Student: The target is a type II toxin-antitoxin system RelE/ParE family toxin from the Terrabacteria group.

Target sequence: MSKYSVRTTAYFRKSLKKLSPDVQKTIAKFIKKHLIDVDFPDTPGKKLVGNLSGYVRFRIGSYRLITVINDDQLIITTVYVGKRSDVYNVNMKKIR

Starting nanobody, numbered sequentially along the chain: DVQLVESGGGLVQAGGSLRLSCAASGFTFPDYAMYWGRQAPGKGREWVSGIFFVGVVTYYASSVKGRFTISRDNAKNTLYLQMNNLKPEDTALYYCATDEGHSFPRTLDLAYWGQGTQVTVSS

Predicted starting complex, target first:
């Protein structure tokens, strides 16, 4: 089991629900396998810059999972998920 | 006004089956991860199983994996635990639980707990 707890935001849940049921299952399985069922995230995330500074992105096929990782509290918060093309349109003010 | 009400407990012989239910109200049930915990006589509370709010991502304590199945019916705001091949060591007060953070905790530090339903497994 990961040392990190995984939490979700309302924005993540809304973004996940827009995806097909099969894609939702794929995203949830990725989170379980790579963020929860490991001691540390075993897939490198990409730290984002600019207006997305402070976020870490994970690639899941053609989809992108946006997270915040708090190493002091050992919490990973999933913030958004969507197709690669949709990530450019993410409004960070809505992520709250 | 979160309320969690467990039912379906009882006395069963070893090898038998029971299905527990947890009726939930006072929150948007489909948006919450849900959990089962238990407390055996003379022991502390132990985590049993969890289920994610979307999809069928489930987690089990090693002692129950393969025998217990967590499930949910979001239309009925109800959480279930199907318990098969029950053993005397499964005897406990069983609780459903949830947390406002919608997290995947393996801890028992959860905000809301029901009052429990007793499961007793005789040999």
């Amino acid at each position: 089991m990961s040392k990190y707890s995984v939490r979700t935001t309302a924005y993540f849940r809304k973004s996940l629900k827009k995806l097909s049921p099969d894609v939702q299952k794929t995203i949830a399985k990725f989170i379980k396998k790579h963020l929860i069922d490991v001691d540390f995230p075993d897939t490198p995330g990409k730290k984002l810059v600019g207006n997305l500074s402070g976020y870490v992105r994970f690639r899941i096929g053609s989809y992108r999972l946006i997270t915040v990782i708090n190493d002091d509290q050992l919490i990973i918060t999933t913030v958004y998920v969507g197709k690669r093309s949709d990530v450019y349109n993410v409004n960070m003010k809505k992520i709250r | 006004d979160v309320q969690l009400v467990e039912s379906g407990g009882g006395l069963v012989q070893a090898g038998g089956s029971l299905r527990l239910s947890c009726a939930a109200s006072g929150f948007t049930f489909p948006d919450y991860a849900m959990y089962w915990g238990r407390q055996a006589p003379g022991k502390g509370r132990e985590w049993v199983s969890g289920i994610f709010f979307v999809g069928v991502v489930t987690y089990y304590a090693s002692s129950v994996k393969g025998r217990f199945t967590i499930s949910r019916d979001n239309a009925k705001n109800t959480l279930y635990l199907q318990m098969n091949n029950l053993k005397p060591e499964d005897t406990a007060l069983y609780y459903c639980a949830t947390d406002e953070g919608h997290s995947f905790p393996r801890t028992l530090d959860l905000a809301y707990w029901g009052q429990g339903t007793q499961v007793t497994v005789s040999s």

Tutor: Every structure and binding effect we discuss is a computed prediction, not a measurement.

Student: What is your best estimate for F52S in the binder: does it strengthen, weaken or preserve binding?

Tutor: It weakens it, by this estimate. F52, in CDR2, rests against target T8 and A28, while the serine mutant cannot be placed reliably. Serine is probably too small to cover that surface, so F52 stays.

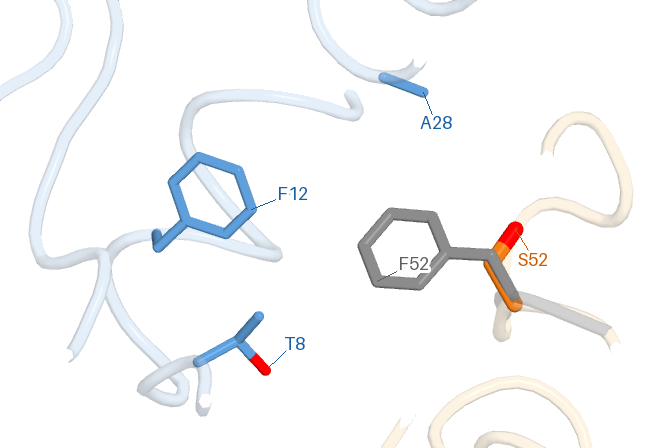
F52S overlaid on the parent pose near target T8, F12 and A28, with the old side chain gray, the new one orange and target residues blue. Each close-up shows one of several predicted models, with close polar atoms joined by dashes; the discussion ignores those that don't recur across predictions.

Student: Rank F53E against the parent sequence. Which binds more strongly?

Tutor: The parent sequence is predicted to, and it stays. F53 in CDR2 lies against target F12, R13 and L16, and with glutamate no dependable pose emerges. A charge probably suits this largely nonpolar patch poorly, despite the arginine.

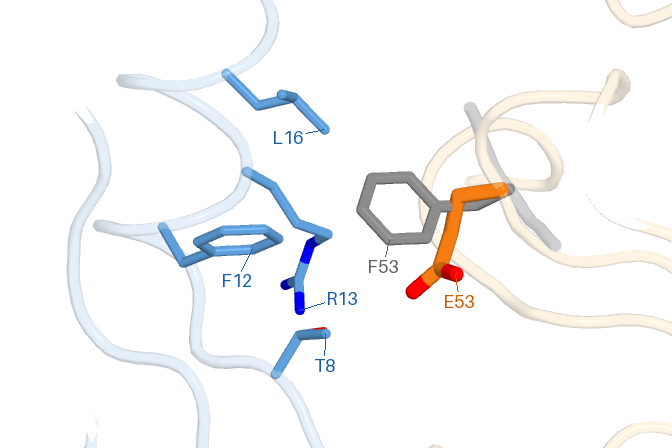
F53E overlaid on the parent pose, with target T8, F12, R13 and L16.

Student: I'm thinking about R106M. Is it worth it?

Tutor: Not for binding, as no change is expected. R106 in CDR3 touches target M1, whereas methionine finds no lasting partner. That contact seems to matter little, and the parent sequence retains R106.

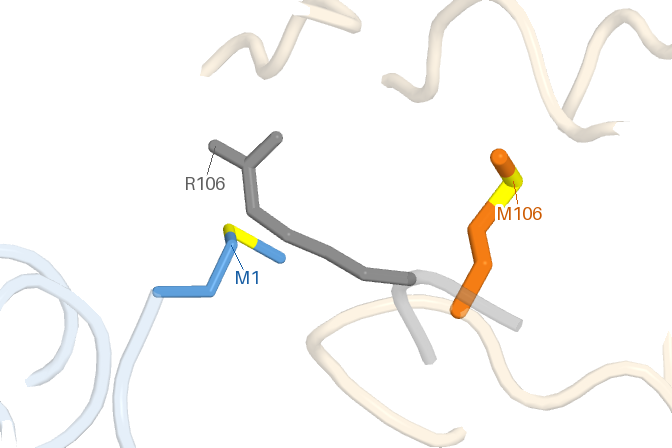
R106M beside target M1.

Student: Would you keep V54T or drop it?

Tutor: Drop it; predicted binding suffers. V54 in CDR2 meets target Q24, and the mutant's placement is uncertain. Threonine has nearly valine's shape but swaps a methyl for a hydroxyl, which suggests that polarity is unwelcome here.

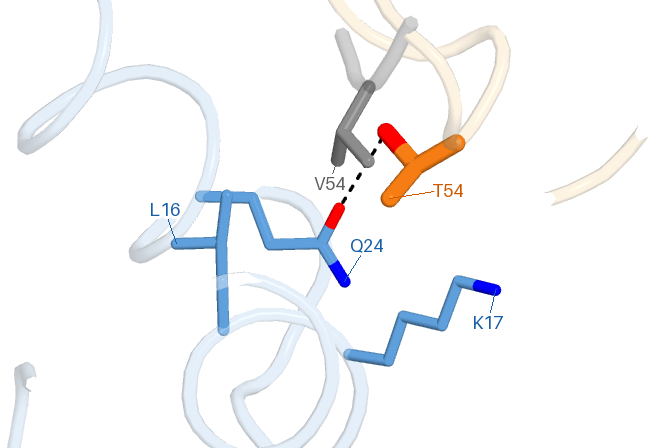
V54T with target L16, K17 and Q24.

Student: Does S103W strengthen, weaken or preserve binding?

Tutor: It strengthens it, by this estimate, and joins the parent sequence. S103 in CDR3 only grazes target V6 and R7. Tryptophan settles against target V6, T8, F12, A28 and I31, and its backbone hydrogen-bonds to that of V6. Burying this mostly hydrophobic patch between strand and helices plausibly explains the gain. Nearby contacts rearrange too, with binder F52 trading target A28 for I36.

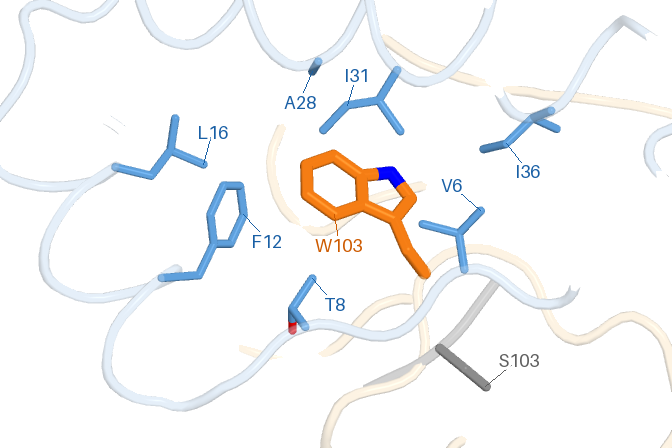
S103W among target V6, T8, F12, L16, A28, I31 and I36.

Student: Which binds more strongly, V54Y/F104N/R106H or the parent sequence?

Tutor: The parent sequence, according to the prediction, so it stands. There, binder V54 touches target Q24, K25 and A28. In CDR3, F104 meets target M1 and I36 and pairs with the V6 backbone, while R106 runs along target S2 to S5. The mutant has no trustworthy pose, and no single substitution can be blamed.

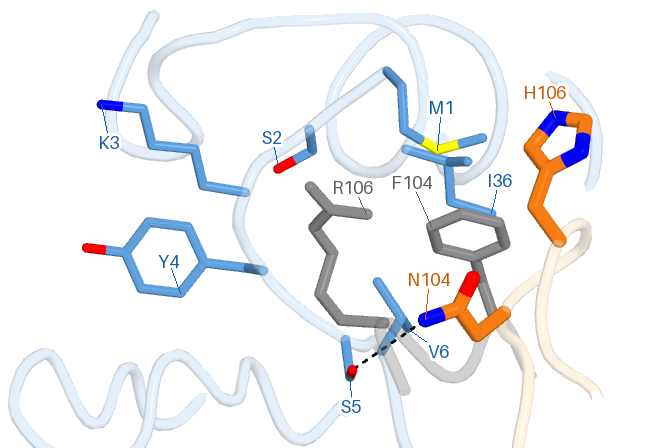
F104N/R106H with target M1 through V6 and I36.

Student: Is F52W/F104I worth making?

Tutor: Probably, yes. A gain in binding is predicted, and both are carried forward. The pose shifts: where F52 touches target I36, W52 covers T8, F12, A28 and I31, the patch previously held by binder W103. I104 retains the backbone bond to target V6 and lies against V6 and I36. Binder Y59 also gains a hydrogen bond to target D37, though binder E100 loses its salt bridge to target R13. The larger ring may fill the patch better, but this mutant cannot separate the two substitutions.

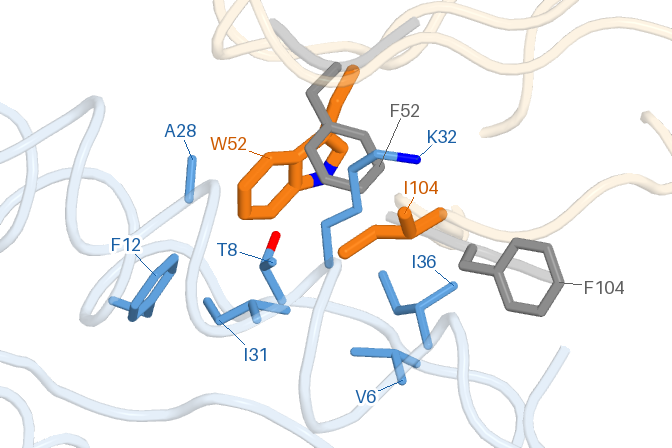
F52W/F104I with target V6, T8, F12, A28, I31, K32 and I36.

Student: Should I keep or drop D31T/V57D?

Tutor: Drop it; modelled binding suffers badly. D31 in CDR1 forms a salt bridge with target K17, and V57 in CDR2 leans on target A28 and K32. The mutant cannot be positioned with confidence. Removing the bridge, putting a charge on a nonpolar contact, or both could be responsible.

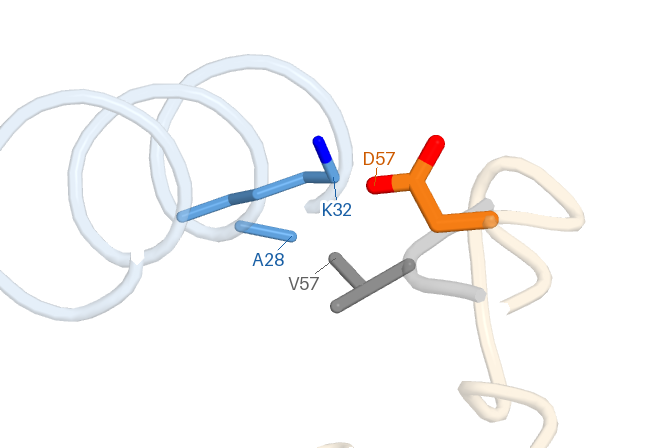
V57D beside target A28 and K32.

Student: What is your estimate for D31H alone?

Tutor: It is predicted to weaken binding, so D31 stays. Aspartate contacts target R13 and pairs with K17, whereas histidine hardly reaches either. Binder I104 also loses its backbone bond to target V6. A compact polar side chain seems to fit beside these basic residues better than a ring.

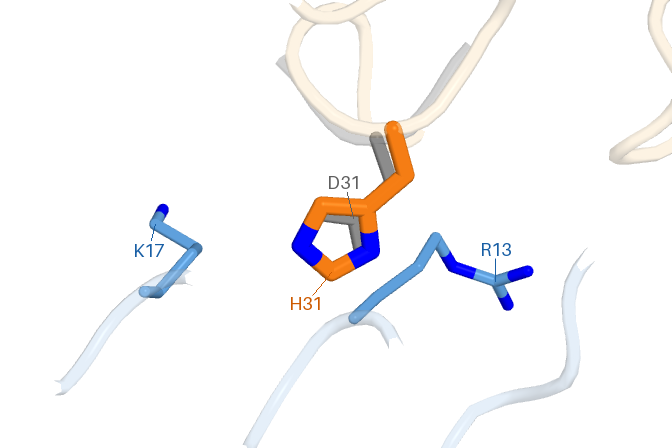
D31H beside target R13 and K17.

Student: How does P30D/P105R rank against the parent sequence?

Tutor: The mutant appears stronger in the prediction and becomes the parent sequence. P30 in CDR1 only brushes target K17, but aspartate makes a salt bridge and a backbone hydrogen bond with it. Binder D31 adds a bridge to target R13, although binder Y59 lets go of target D37. Position 105 in CDR3 scarcely meets target M1 either way. The contacts point to charge pairing, but replacing prolines could also alter the loops.

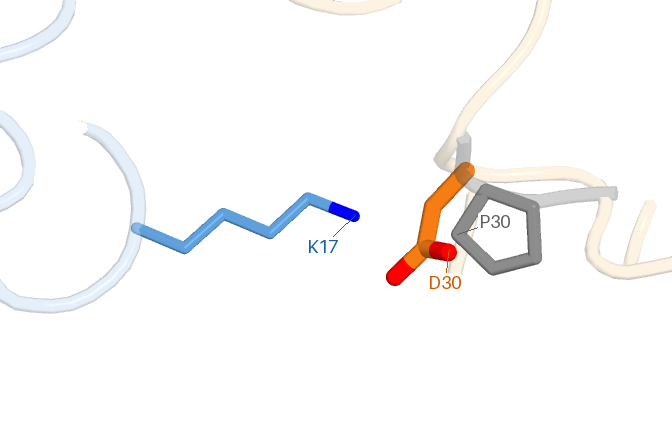
P30D beside target K17.

Student: I'm considering D30L/I104T. Is it worthwhile?

Tutor: Probably not; binding is predicted to fall sharply, so neither is adopted. Leucine gives up both bonds to target K17, and binder D31 loses its bridge to target R13. T104 touches target S5 in place of V6 and I36, and the backbone pairing disappears. Two separate anchors seem to be disturbed at once, with each one's share unknown.

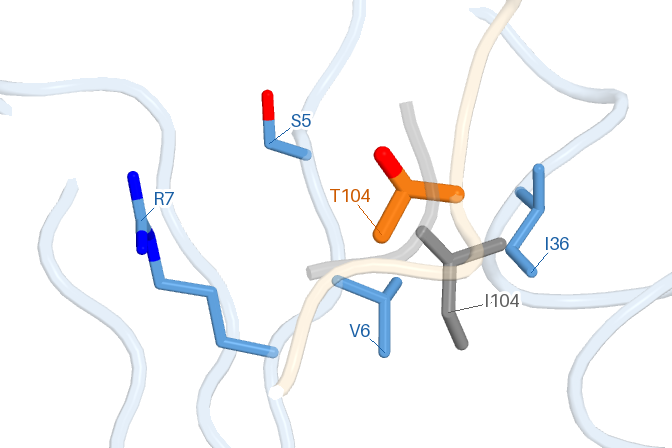
I104T with target S5, V6, R7 and I36.

Student: Would you keep the D31W/Y59T mutant?

Tutor: No, drop it; computed binding is far poorer. In the parent sequence, D31 bridges to target R13 and K17, and Y59 in CDR2 rests on target M1 and I36. No reliable pose is available for the mutant. Added bulk at binder position 31 and a missing ring at 59 are both plausible causes.

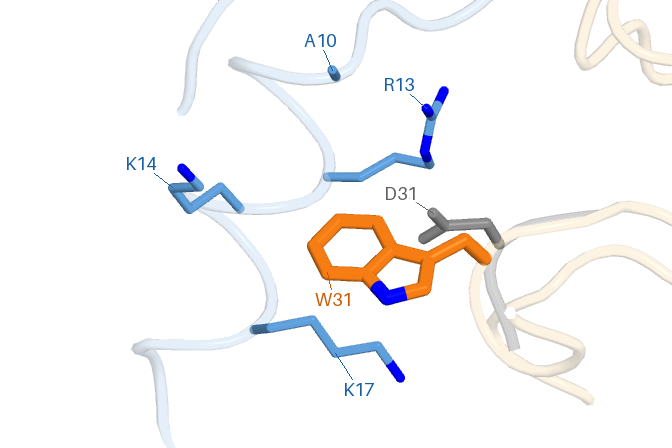
D31W with target A10, R13, K14 and K17.

Student: Would F53I/V54I/I104L strengthen, weaken or preserve binding?

Tutor: Strengthen it, by this estimate, and all three enter the parent sequence. V54 now touches only target A28, whereas isoleucine reaches L16 and Q24 as well. I53 holds on to target R13 but gives up L16 and K17. L104 keeps the backbone bond to target V6 while losing the packing against V6 and I36, and binder Y59 regains its hydrogen bond to target D37. Extra nonpolar reach at 54 may help, but these mixed changes do not settle the cause.

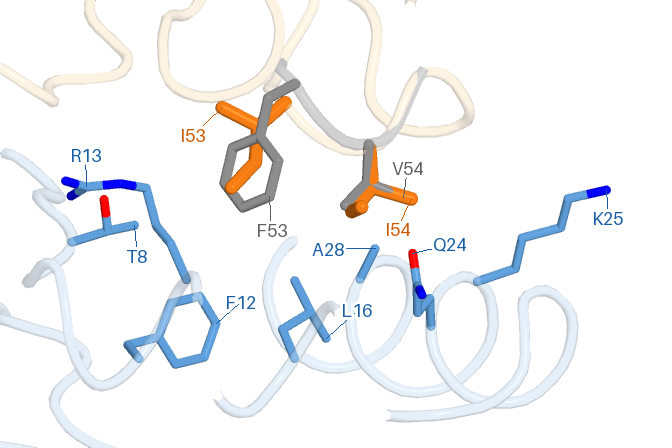
F53I/V54I with target T8, F12, R13, L16, Q24, K25 and A28.

Student: Between W52F/H102G and the parent sequence, which binds more strongly?

Tutor: The parent sequence, by a wide predicted margin, so it is retained. Phenylalanine keeps target T8 and A28 but misses F12 and I31. H102 in CDR3 pairs with the backbone of target T8 and hydrogen-bonds to R13, while glycine only skims V6 and T8. Binder G101 takes over the backbone pairing, apparently without making up for the losses. Either substitution could account for the fall.

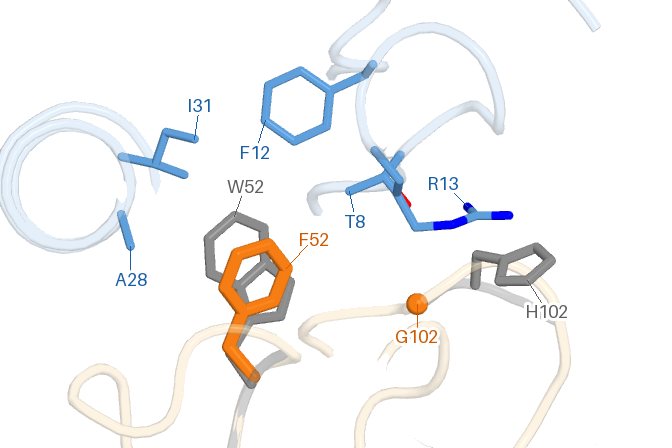
W52F/H102G with target T8, F12, R13, A28 and I31.

Student: What about D31N/V57A/Y59F? Is that worth it?

Tutor: Not for binding; it is expected to be about the same, and the parent sequence stays. N31 still touches target R13 but forms no salt bridges. A57 keeps target K32 and loses A28, and F59 exchanges target D37 for K32 while staying on M1 and I36. The charge at binder position 31 thus looks dispensable in this combination, perhaps because binder D30 supplies one nearby, though opposing effects could cancel.

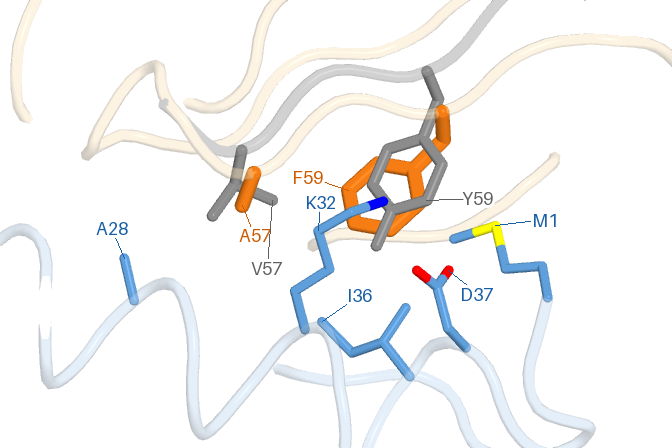
V57A/Y59F with target M1, A28, K32, I36 and D37.

Student: And W52Y, keep it or drop it?

Tutor: Drop it; predicted binding suffers greatly. Tryptophan spans target T8, F12, A28 and I31, but tyrosine holds no stable contact, and binder H102 loses its hydrogen bonds to target T8 and R13. This single substitution suggests that an aromatic ring is not enough, and that the patch favors tryptophan's broad, mostly nonpolar face.

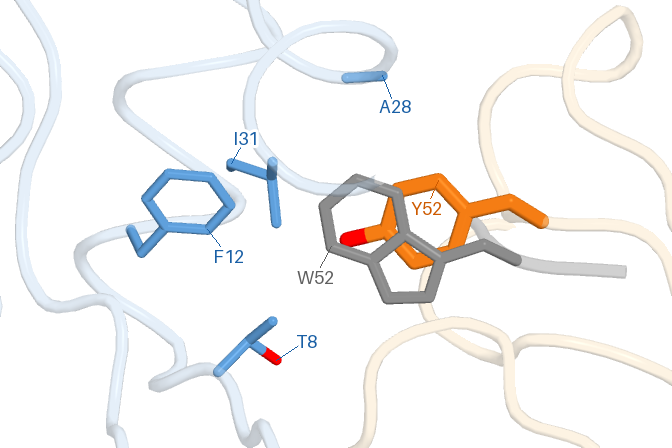
W52Y with target T8, F12, A28 and I31.

Student: Which design ranks best overall?

Tutor: The one carrying P30D/F52W/F53I/V54I/S103W/F104L/P105R. Its predicted binding is far better than that of the starting nanobody, and its modelled interface is moderately confident.

Its sequence is: DVQLVESGGGLVQAGGSLRLSCAASGFTFDDYAMYWGRQAPGKGREWVSGIWIIGVVTYYASSVKGRFTISRDNAKNTLYLQMNNLKPEDTALYYCATDEGHWLRRTLDLAYWGQGTQVTVSS

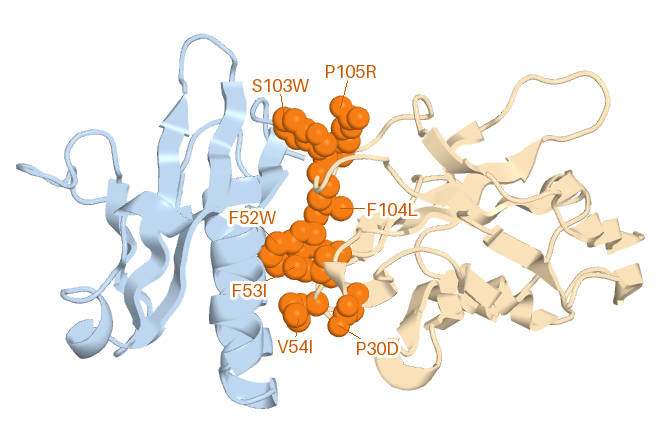
The final complex, with the target pale blue, the binder pale orange and side chains that differ from the start as orange spheres.

Student: So what does this target want from a binder?

Tutor: The predictions favor a hydrophobic CDR2, with tryptophan at 52 covering target T8, F12, A28 and I31, and nonpolar residues such as isoleucine at 53 and 54 against the helices. In CDR3, they favor backbone pairing from H102 and a hydrophobic residue at 104 to target T8 and V6. Between them they prefer tryptophan at 103, which in the final pose lies on target S5, R7 and I75. In CDR1, aspartates at 30 and 31 suit target K17 and R13, although asparagine at 31 is tolerated alongside alanine at 57 and phenylalanine at 59.

They argue against smaller residues at binder position 52, glutamate at 53, threonine at 54 and rings at 31. Polar residues at 104, aspartate at 57, leucine at 30 and glycine at 102 also look risky, but that evidence comes only from combined substitutions.